# Walking through substitutions in a minibinder against a muconolactone isomerase domain

A lone tryptophan lies among the β-strands of this binding site, offering its broad aromatic face to a partner. It belongs to the target, a muconolactone isomerase domain-containing protein from a Chloroflexota bacterium.

Target sequence: MRFLTTETLKAPPTAEVQALMPAELAKVKELTEQGLVSAFYIAADRSGAWMVWNVDSQAALEELHNTLPLHPYLNSEITVLAEEM

The starting minibinder, 93 residues long: SMSLKERIFQFISDFVEVLKAAKKYGIDPENIEGNEPFDVKPEKGEVEDIEEVKELLKEGIEIIKERVPGLSEKVIDSLHEAREEYVESLKNQ

Co-folded model of the target and the binder:
Amino acid sequence: MRFLTTETLKAPPTAEVQALMPAELAKVKELTEQGLVSAFYIAADRSGAWMVWNVDSQAALEELHNTLPLHPYLNSEITVLAEEM
Amino acid sequence: SMSLKERIFQFISDFVEVLKAAKKYGIDPENIEGNEPFDVKPEKGEVEDIEEVKELLKEGIEIIKERVPGLSEKVIDSLHEAREEYVESLKNQ
């Protein structure tokens, strides 16, 4: 199944969030290398980010999303993406 | 398994959804950083006609323009530049 997550911060970025950004990007890179994330986009001012996921289910997506270092600081909206023919 | 054409159109379709989501949150597509729009890696020998791939990608950009209205000329120019870079990368396979 394929999903888009739209990620926004719950509050304006703090020093704690900025300090976690390298770990977040490392985790996204890991997920990309595993084929679970196929795209990652981020706004230049860090106001939003978008990830395209290739996973077995929404439950699998949520389990993986919970492993993101910034997870406690993010609002996430899930969009189900159509499969290509 | 998906053909190269199918994988390219899946990427285009996904990118349309990213742009729509960004606009929903008031984020200008010009300010989005990330993967190249045409980061589809073909298998060895899968690209037999580079001109066909060029036309497919031009069609993909027209789909983006149609489905995400109001994209600036700068964004559209950037998509065409990415298309040219991708096609050039295929010549090195």

Every structure here is modeled, and every verdict on binding is a prediction from those models rather than a measurement.

At the start, the binder's first helix crosses the target's sheet, meeting R2, Y41, E77 and that tryptophan, W50. Binder residues 31 to 35 run alongside target residues 38 to 44. Substitutions are always in the binder, and each mutant is built on and compared with the current lead, initially the starting design.

## F9Y, Q10H, F11L and E33K

Incorporating these four substitutions is predicted to reduce affinity sharply. The mutant has no reliable modeled pose. Binder E33 pairs with target R46 in the current lead, so a lysine there might be repelled, but the three helix substitutions could also be responsible.

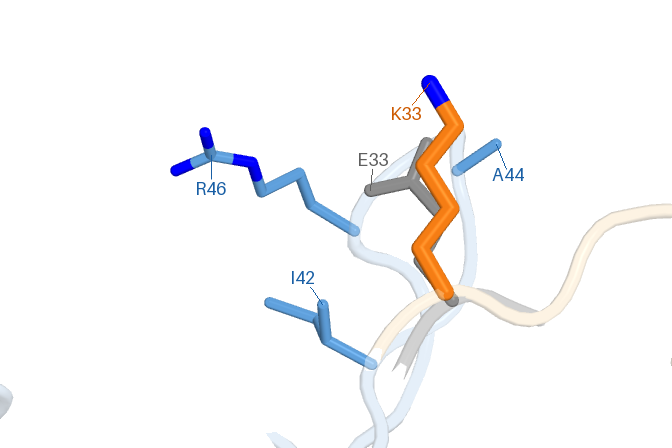
E33K beside target I42, A44 and R46, with the old side chain in gray, the new one in orange and target residues in blue. Here and below, any dashes link polar atoms that lie close in one sampled model; the text counts only contacts that most of the models share.

## Q10E, Y25K, E33A and H80K

Modeling suggests that, with these substitutions, the binder gains affinity. E10 adds a salt bridge to target R2, and K25 replaces tyrosine's hydrogen bond to target E77 with a salt bridge, while binder K24 loses its own bridge to E77. A33 gives up glutamate's contacts, and position 80 has no stable contact before or after. The new charge pairs plausibly outweigh the losses. This mutant becomes the current lead.

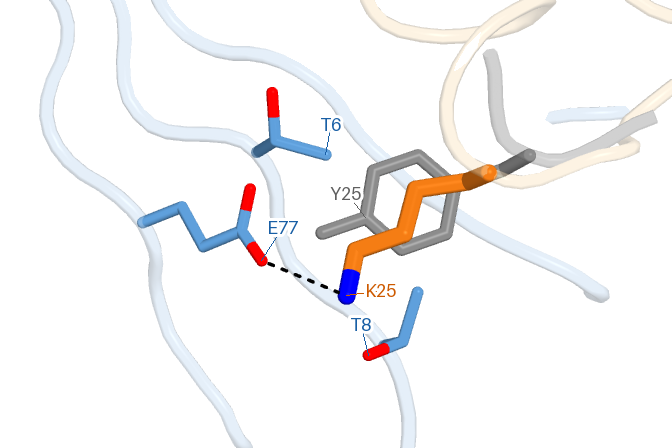
Y25K with target T6, T8 and E77.

## E10L, A33E and E36N

Predicted binding after these substitutions is better than that of the current lead. L10 sacrifices the salt bridge but lies against target R2 and the terminal E83, E84 and M85. Long charged side chains have hydrocarbon stems on which a leucine can rest. E33 recovers its backbone hydrogen bond to target I42 and its contact with A44, while N36 only brushes Y41. Either the packing or the backbone pairing could explain the gain, and all three substitutions carry forward.

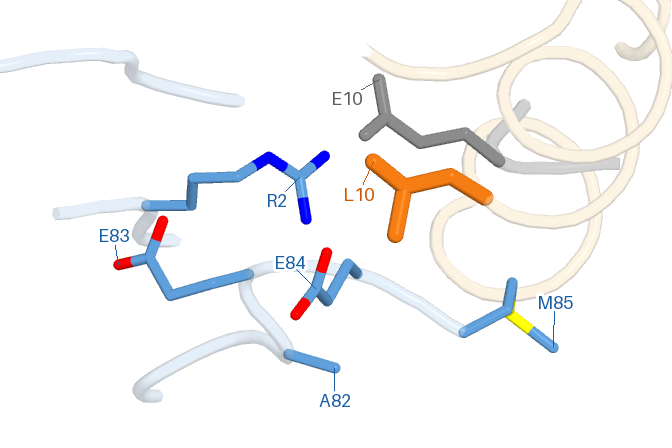
E10L with target R2 and residues A82 to M85.

## L10T, A22L and K25Y

What this trio produces in the model is much weaker binding. The shorter T10 hardly reaches target R2, E84 and M85. Y25 trades the salt bridge with target E77 for a hydrogen bond, although binder K24 picks that bridge up. L22 still contacts target W50, but binder I32 no longer does. Several losses may be adding up.

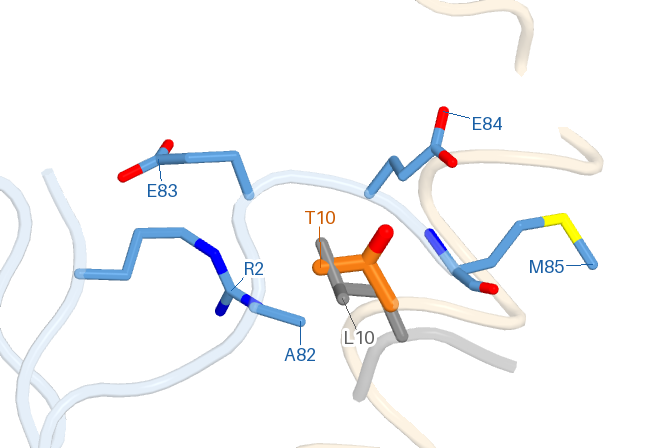
L10T with target R2 and residues A82 to M85.

## F11K

F11K is predicted to make a better binder than the current lead. The phenylalanine rests on target A39, whereas the lysine hydrogen-bonds to the backbone of S38, and binder N35 gains a backbone hydrogen bond to target Y41. As a lone substitution, F11K earns the credit, probably because a long, flexible donor suits an exposed backbone carbonyl. This mutant is now the current lead.

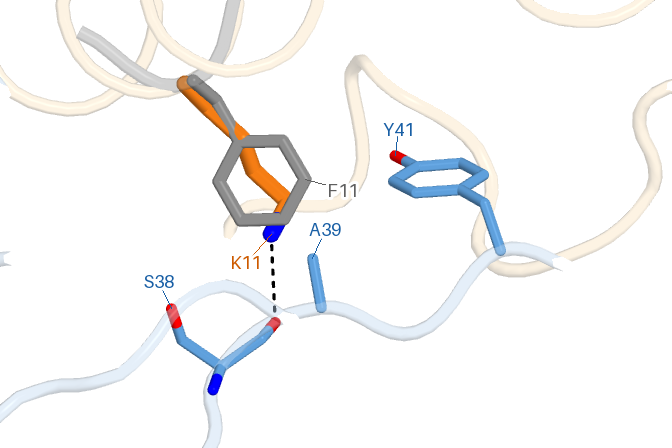
F11K with target S38, A39 and Y41.

## D14Q, V18L and A22Y

Incorporating these substitutions is expected to reduce affinity greatly. The model cannot place the mutant with confidence, leaving only the old contacts as clues. D14Q removes the charge that pairs with target R2, while the other two enlarge side chains already against W50. Lost attraction and crowding are both plausible.

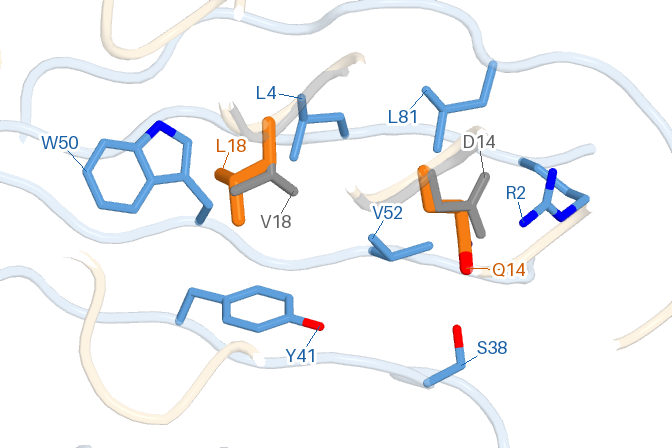
V18L and D14Q, laid onto the current lead's pose, near target R2, Y41, W50 and V52.

## D14N, E17R and A21L

Modeling suggests that this combination costs the binder much of its affinity, and no dependable pose emerges. Asparagine resembles D14 in shape but cannot form its salt bridge with target R2. E17R reverses a charge beside target L81 and A21L adds bulk near L4, T6 and W50, so the cause is not isolated.

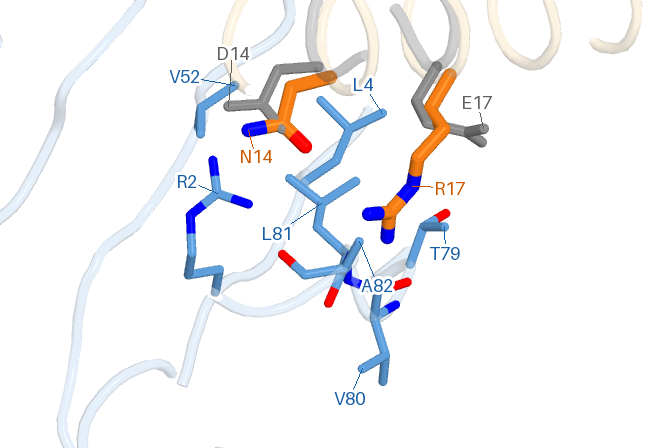
D14N and E17R, laid onto the current lead's pose, near target R2, V52 and L81.

## M2I, L10G and I27M

Computed binding after these substitutions is far worse than that of the current lead. I2 lets go of target E84, and G10, lacking a side chain, leaves both R2 and E84. M27 keeps target W50 and exchanges S47 for A43. The lost packing at the start of the binder's helix seems the likeliest cause.

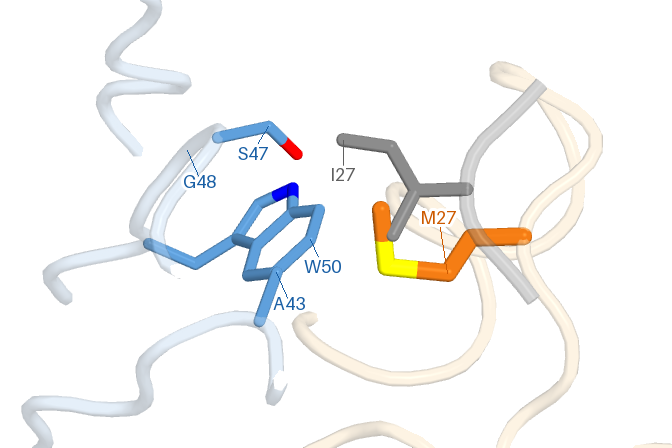
I27M with target A43, S47, G48 and W50.

## M2N, E33I and N35M

What these substitutions produce is weaker predicted binding. I33 preserves the backbone bond to target I42 and even adds packing. M35, however, loses asparagine's hydrogen bonds with target F40 and Y41, and N2 only skims E84 and M85. An amide can pair with an exposed strand backbone as methionine cannot, which may explain part of the decline.

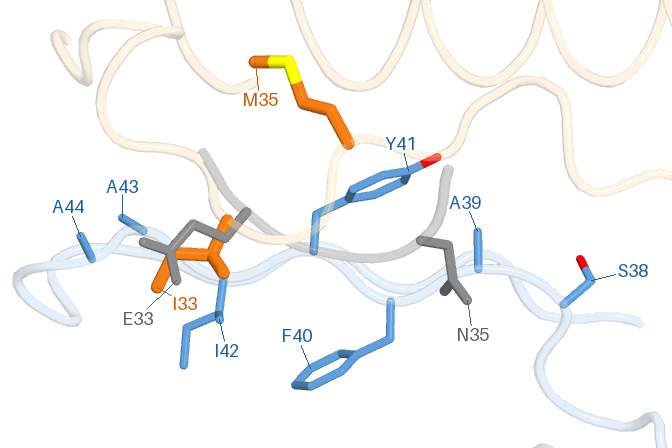
E33I and N35M along target residues S38 to A44.

## K25T, N35W and P37Q

With these substitutions, the prediction is a far poorer binder than the current lead. Short, neutral T25 loses the salt bridge to target E77 and the packing against T6 and T8, though binder K24 takes over the bridge. W35 forfeits the hydrogen bonds with target F40 and Y41, and position 37 stays marginal. Two separate footholds appear to weaken together.

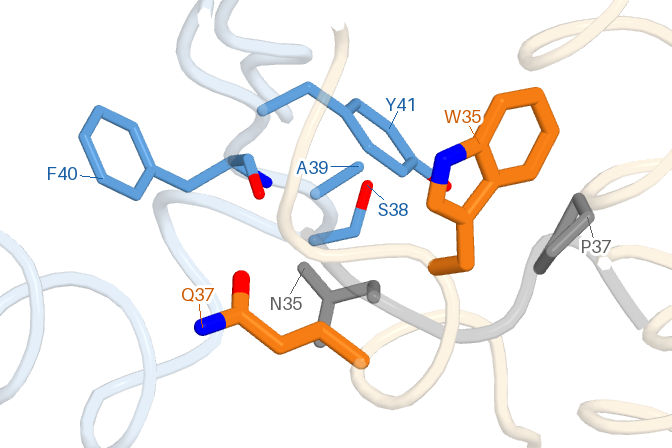
N35W and P37Q along target residues S38 to Y41.

## D14R

Incorporating D14R alone is predicted to reduce affinity steeply. Aspartate forms a salt bridge with target R2 and sits against V52, while the arginine mutant finds no trustworthy pose. A larger, positive side chain presumably repels R2 and may crowd the site. This isolates position 14 and suggests that losing the acid also hurts the D14Q and D14N mutants.

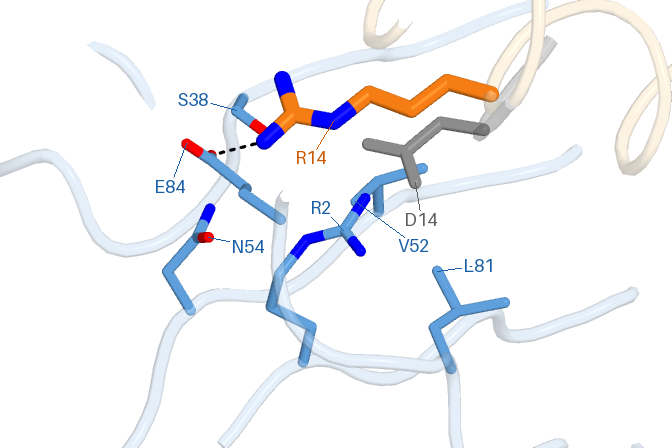
D14R with target R2, S38, V52 and their neighbors.

## K11L, V18E and E33M

Modeling suggests a large loss of affinity upon these substitutions, with the binder's placement left uncertain. Leucine's side chain cannot supply K11's hydrogen bond to target S38. V18E puts a charge where valine nestles against target Y41 and W50. Burying an unpaired carboxylate is generally costly, which makes V18E a suspect, though an unproven one.

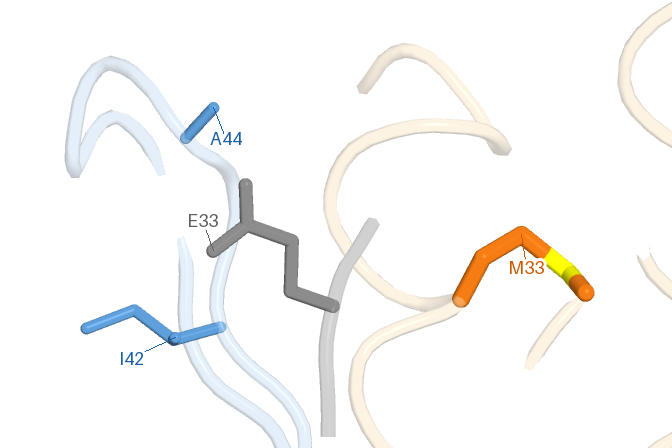
E33M, laid onto the current lead's pose, beside target I42 and A44.

## N31W

Modeled binding after N31W is worse than that of the current lead. The backbone hydrogen bond to target A44 disappears, and the tryptophan settles against Y41 as the binder shifts. Binder K11 loses target S38, K25 loses T8, and I32 loses Y41. One new aromatic contact seems poor compensation for disturbing the wider fit.

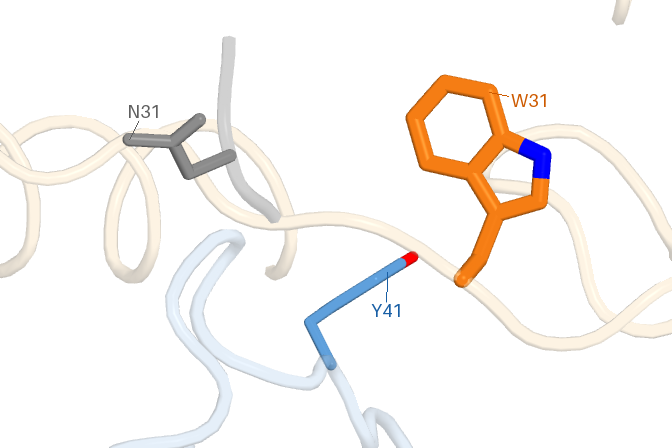
N31W beside target Y41, with the old binder laid onto the new pose.

## L10H, K11F and I27F

What this set yields in the model is weaker binding. H10 hydrogen-bonds to target R2 but leaves E84, and F11 loses the bond to S38. F27 spreads onto target T8, A43 and G48 while keeping S47 and W50, so touching more residues is no guarantee of improvement. Undoing the favorable F11K probably contributes to the drop.

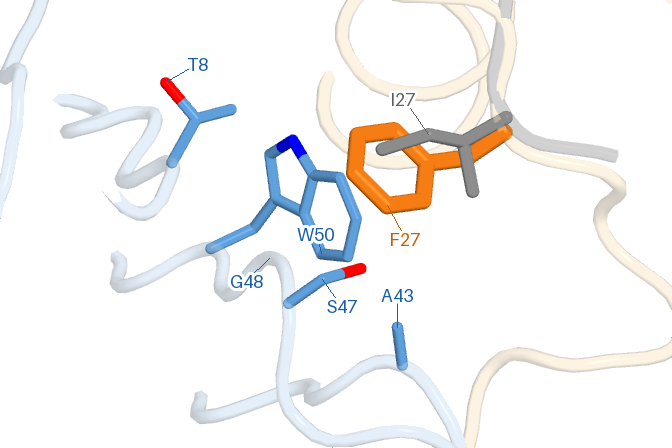
I27F with target T8, A43, S47, G48 and W50.

## K11N, D14K, E17A and A21Y

These four substitutions are expected to give a much poorer binder than the current lead. There is no credible pose to inspect. D14K would set a positive charge against target R2, echoing D14R, although the shorter side chains at 11 and 17 or the bulkier one at 21 may also matter.

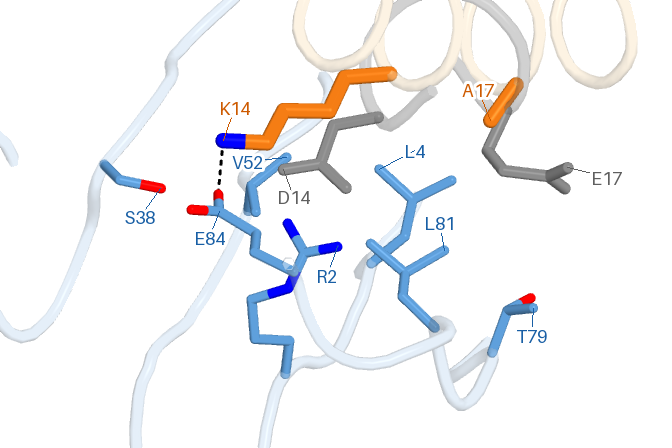
D14K and E17A near target R2, V52 and L81.

## K11S, G34M, N35W and N36F

Incorporating this group is predicted to reduce affinity. M34 gains packing against target Y41, but S11, W35 and F36 make no lasting contact. The hydrogen bonds from positions 11 and 35 to target S38, F40 and Y41 are gone, and hydrophobic bulk apparently does not replace them.

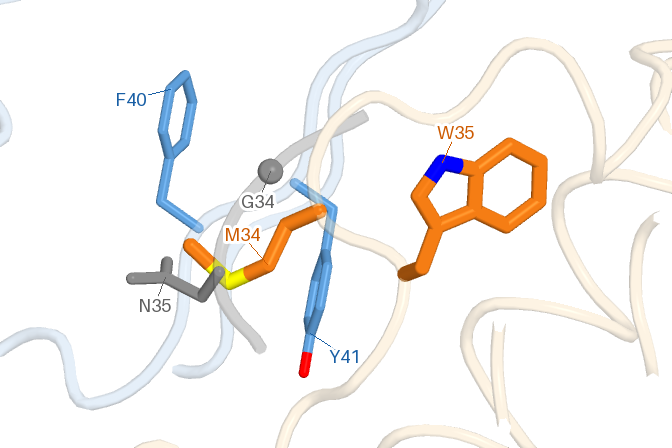
N35W and G34M beside target F40 and Y41, with the old binder laid onto the new pose.

## I27F, N31R, I32Y and G34F

Modeling suggests that the binder loses a great deal of affinity with these substitutions. F27 retains target S47 and W50, but R31 leaves A44, Y32 leaves Y41 and W50, and F34 merely grazes Y41. The binder shifts, and the backbone pairing with target F40 and I42 breaks. The short strand probably cannot stay aligned while carrying so much bulk.

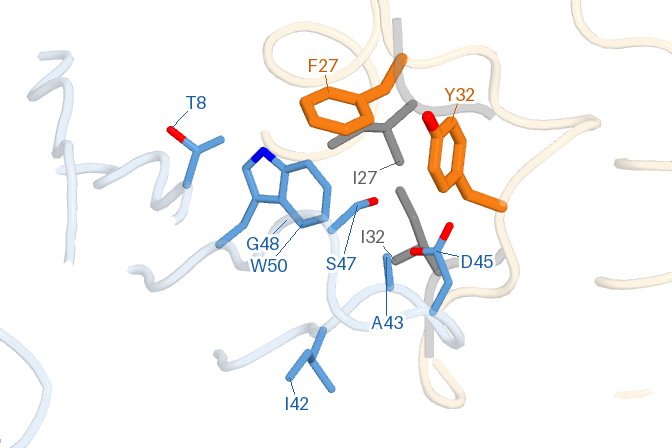
I27F and I32Y near target I42, A43, S47 and W50.

## L10I, N31H and G34F

Predicted binding after these substitutions falls far below that of the current lead. I10 keeps target E84 but loses R2, and H31 preserves the backbone bond to A44. F34 leans on target Y41, while binder N35 loses its hydrogen bonds to F40. Glycine may permit the backbone geometry that N35 needs, but no mutant tests position 34 alone.

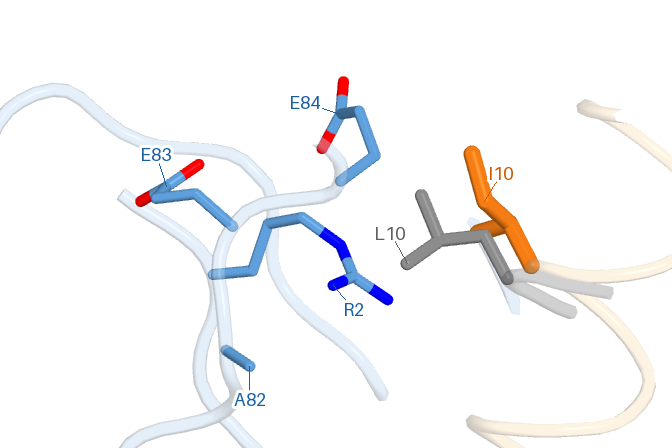
L10I with target R2, A82, E83 and E84.

## A21Q, A22G and E33A

What these three produce is weaker computed binding. Q21 reaches target T6, but G22 nearly loses W50 and A33 disengages from I42 and A44. Binder I32 also leaves target Y41, and N35 loses its backbone pairing with F40. E33A appears in an earlier improved mutant too, so its share of this loss is unclear.

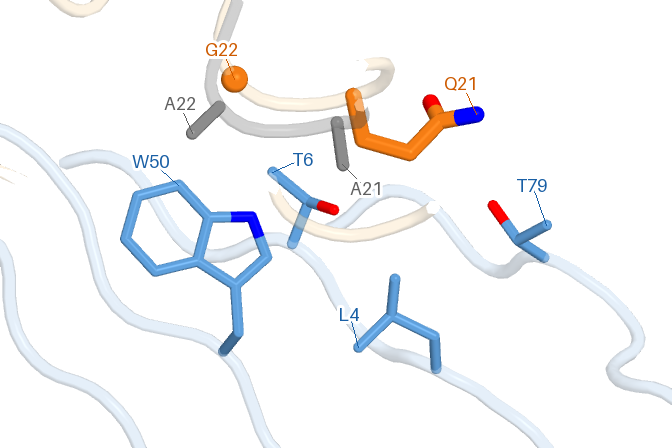
A21Q and A22G with target L4, T6, W50 and T79.

## The resulting design

The best design overall is the lead established by F11K. It differs from the start by Q10L, F11K, Y25K, E36N and H80K, and is predicted to bind far better, with a confidently modeled interface.

Final sequence: SMSLKERIFLKISDFVEVLKAAKKKGIDPENIEGNNPFDVKPEKGEVEDIEEVKELLKEGIEIIKERVPGLSEKVIDSLKEAREEYVESLKNQ

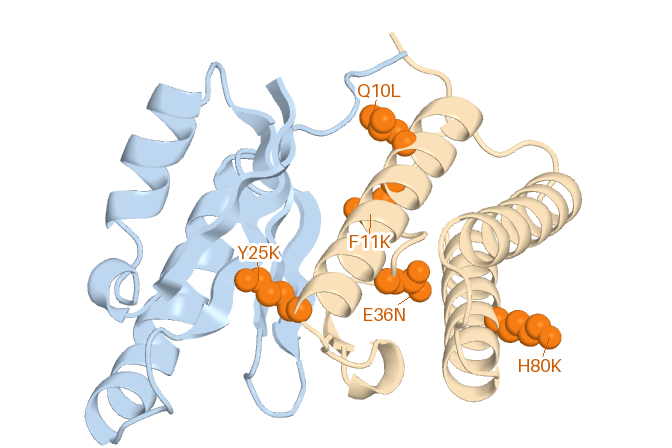
The whole final complex, with the target in pale blue, the binder in pale orange and side chains that differ from the start as orange spheres.

## What this target wants from a binder

The predictions favor a helix with a compact hydrophobic center flanked by complementary charges. Binder F15, V18 and A22, helped by I27 and I32, cover target Y41 and W50. On either side, aspartate at 14 pairs with target R2 and lysine at 25 with E77. Leucine at 10 rests on target R2 and E84, and lysine at 11 reaches the backbone of S38.

They also favor intact backbone pairing of binder N31, E33 and N35 with target A44, I42 and F40, with glycine kept at 34 and a small amide at 35. Single substitutions support the choices at 11, 14 and 31, while the rest are inferred from contacts and combined changes.

The models argue against reversing the charge at 14, and probably against neutralizing it. They also caution against burying a charge at 18, shrinking the side chain at 10, and loading positions 31 to 35 with aromatic rings, since extra packing there repeatedly comes with lost hydrogen bonds and weaker predicted binding.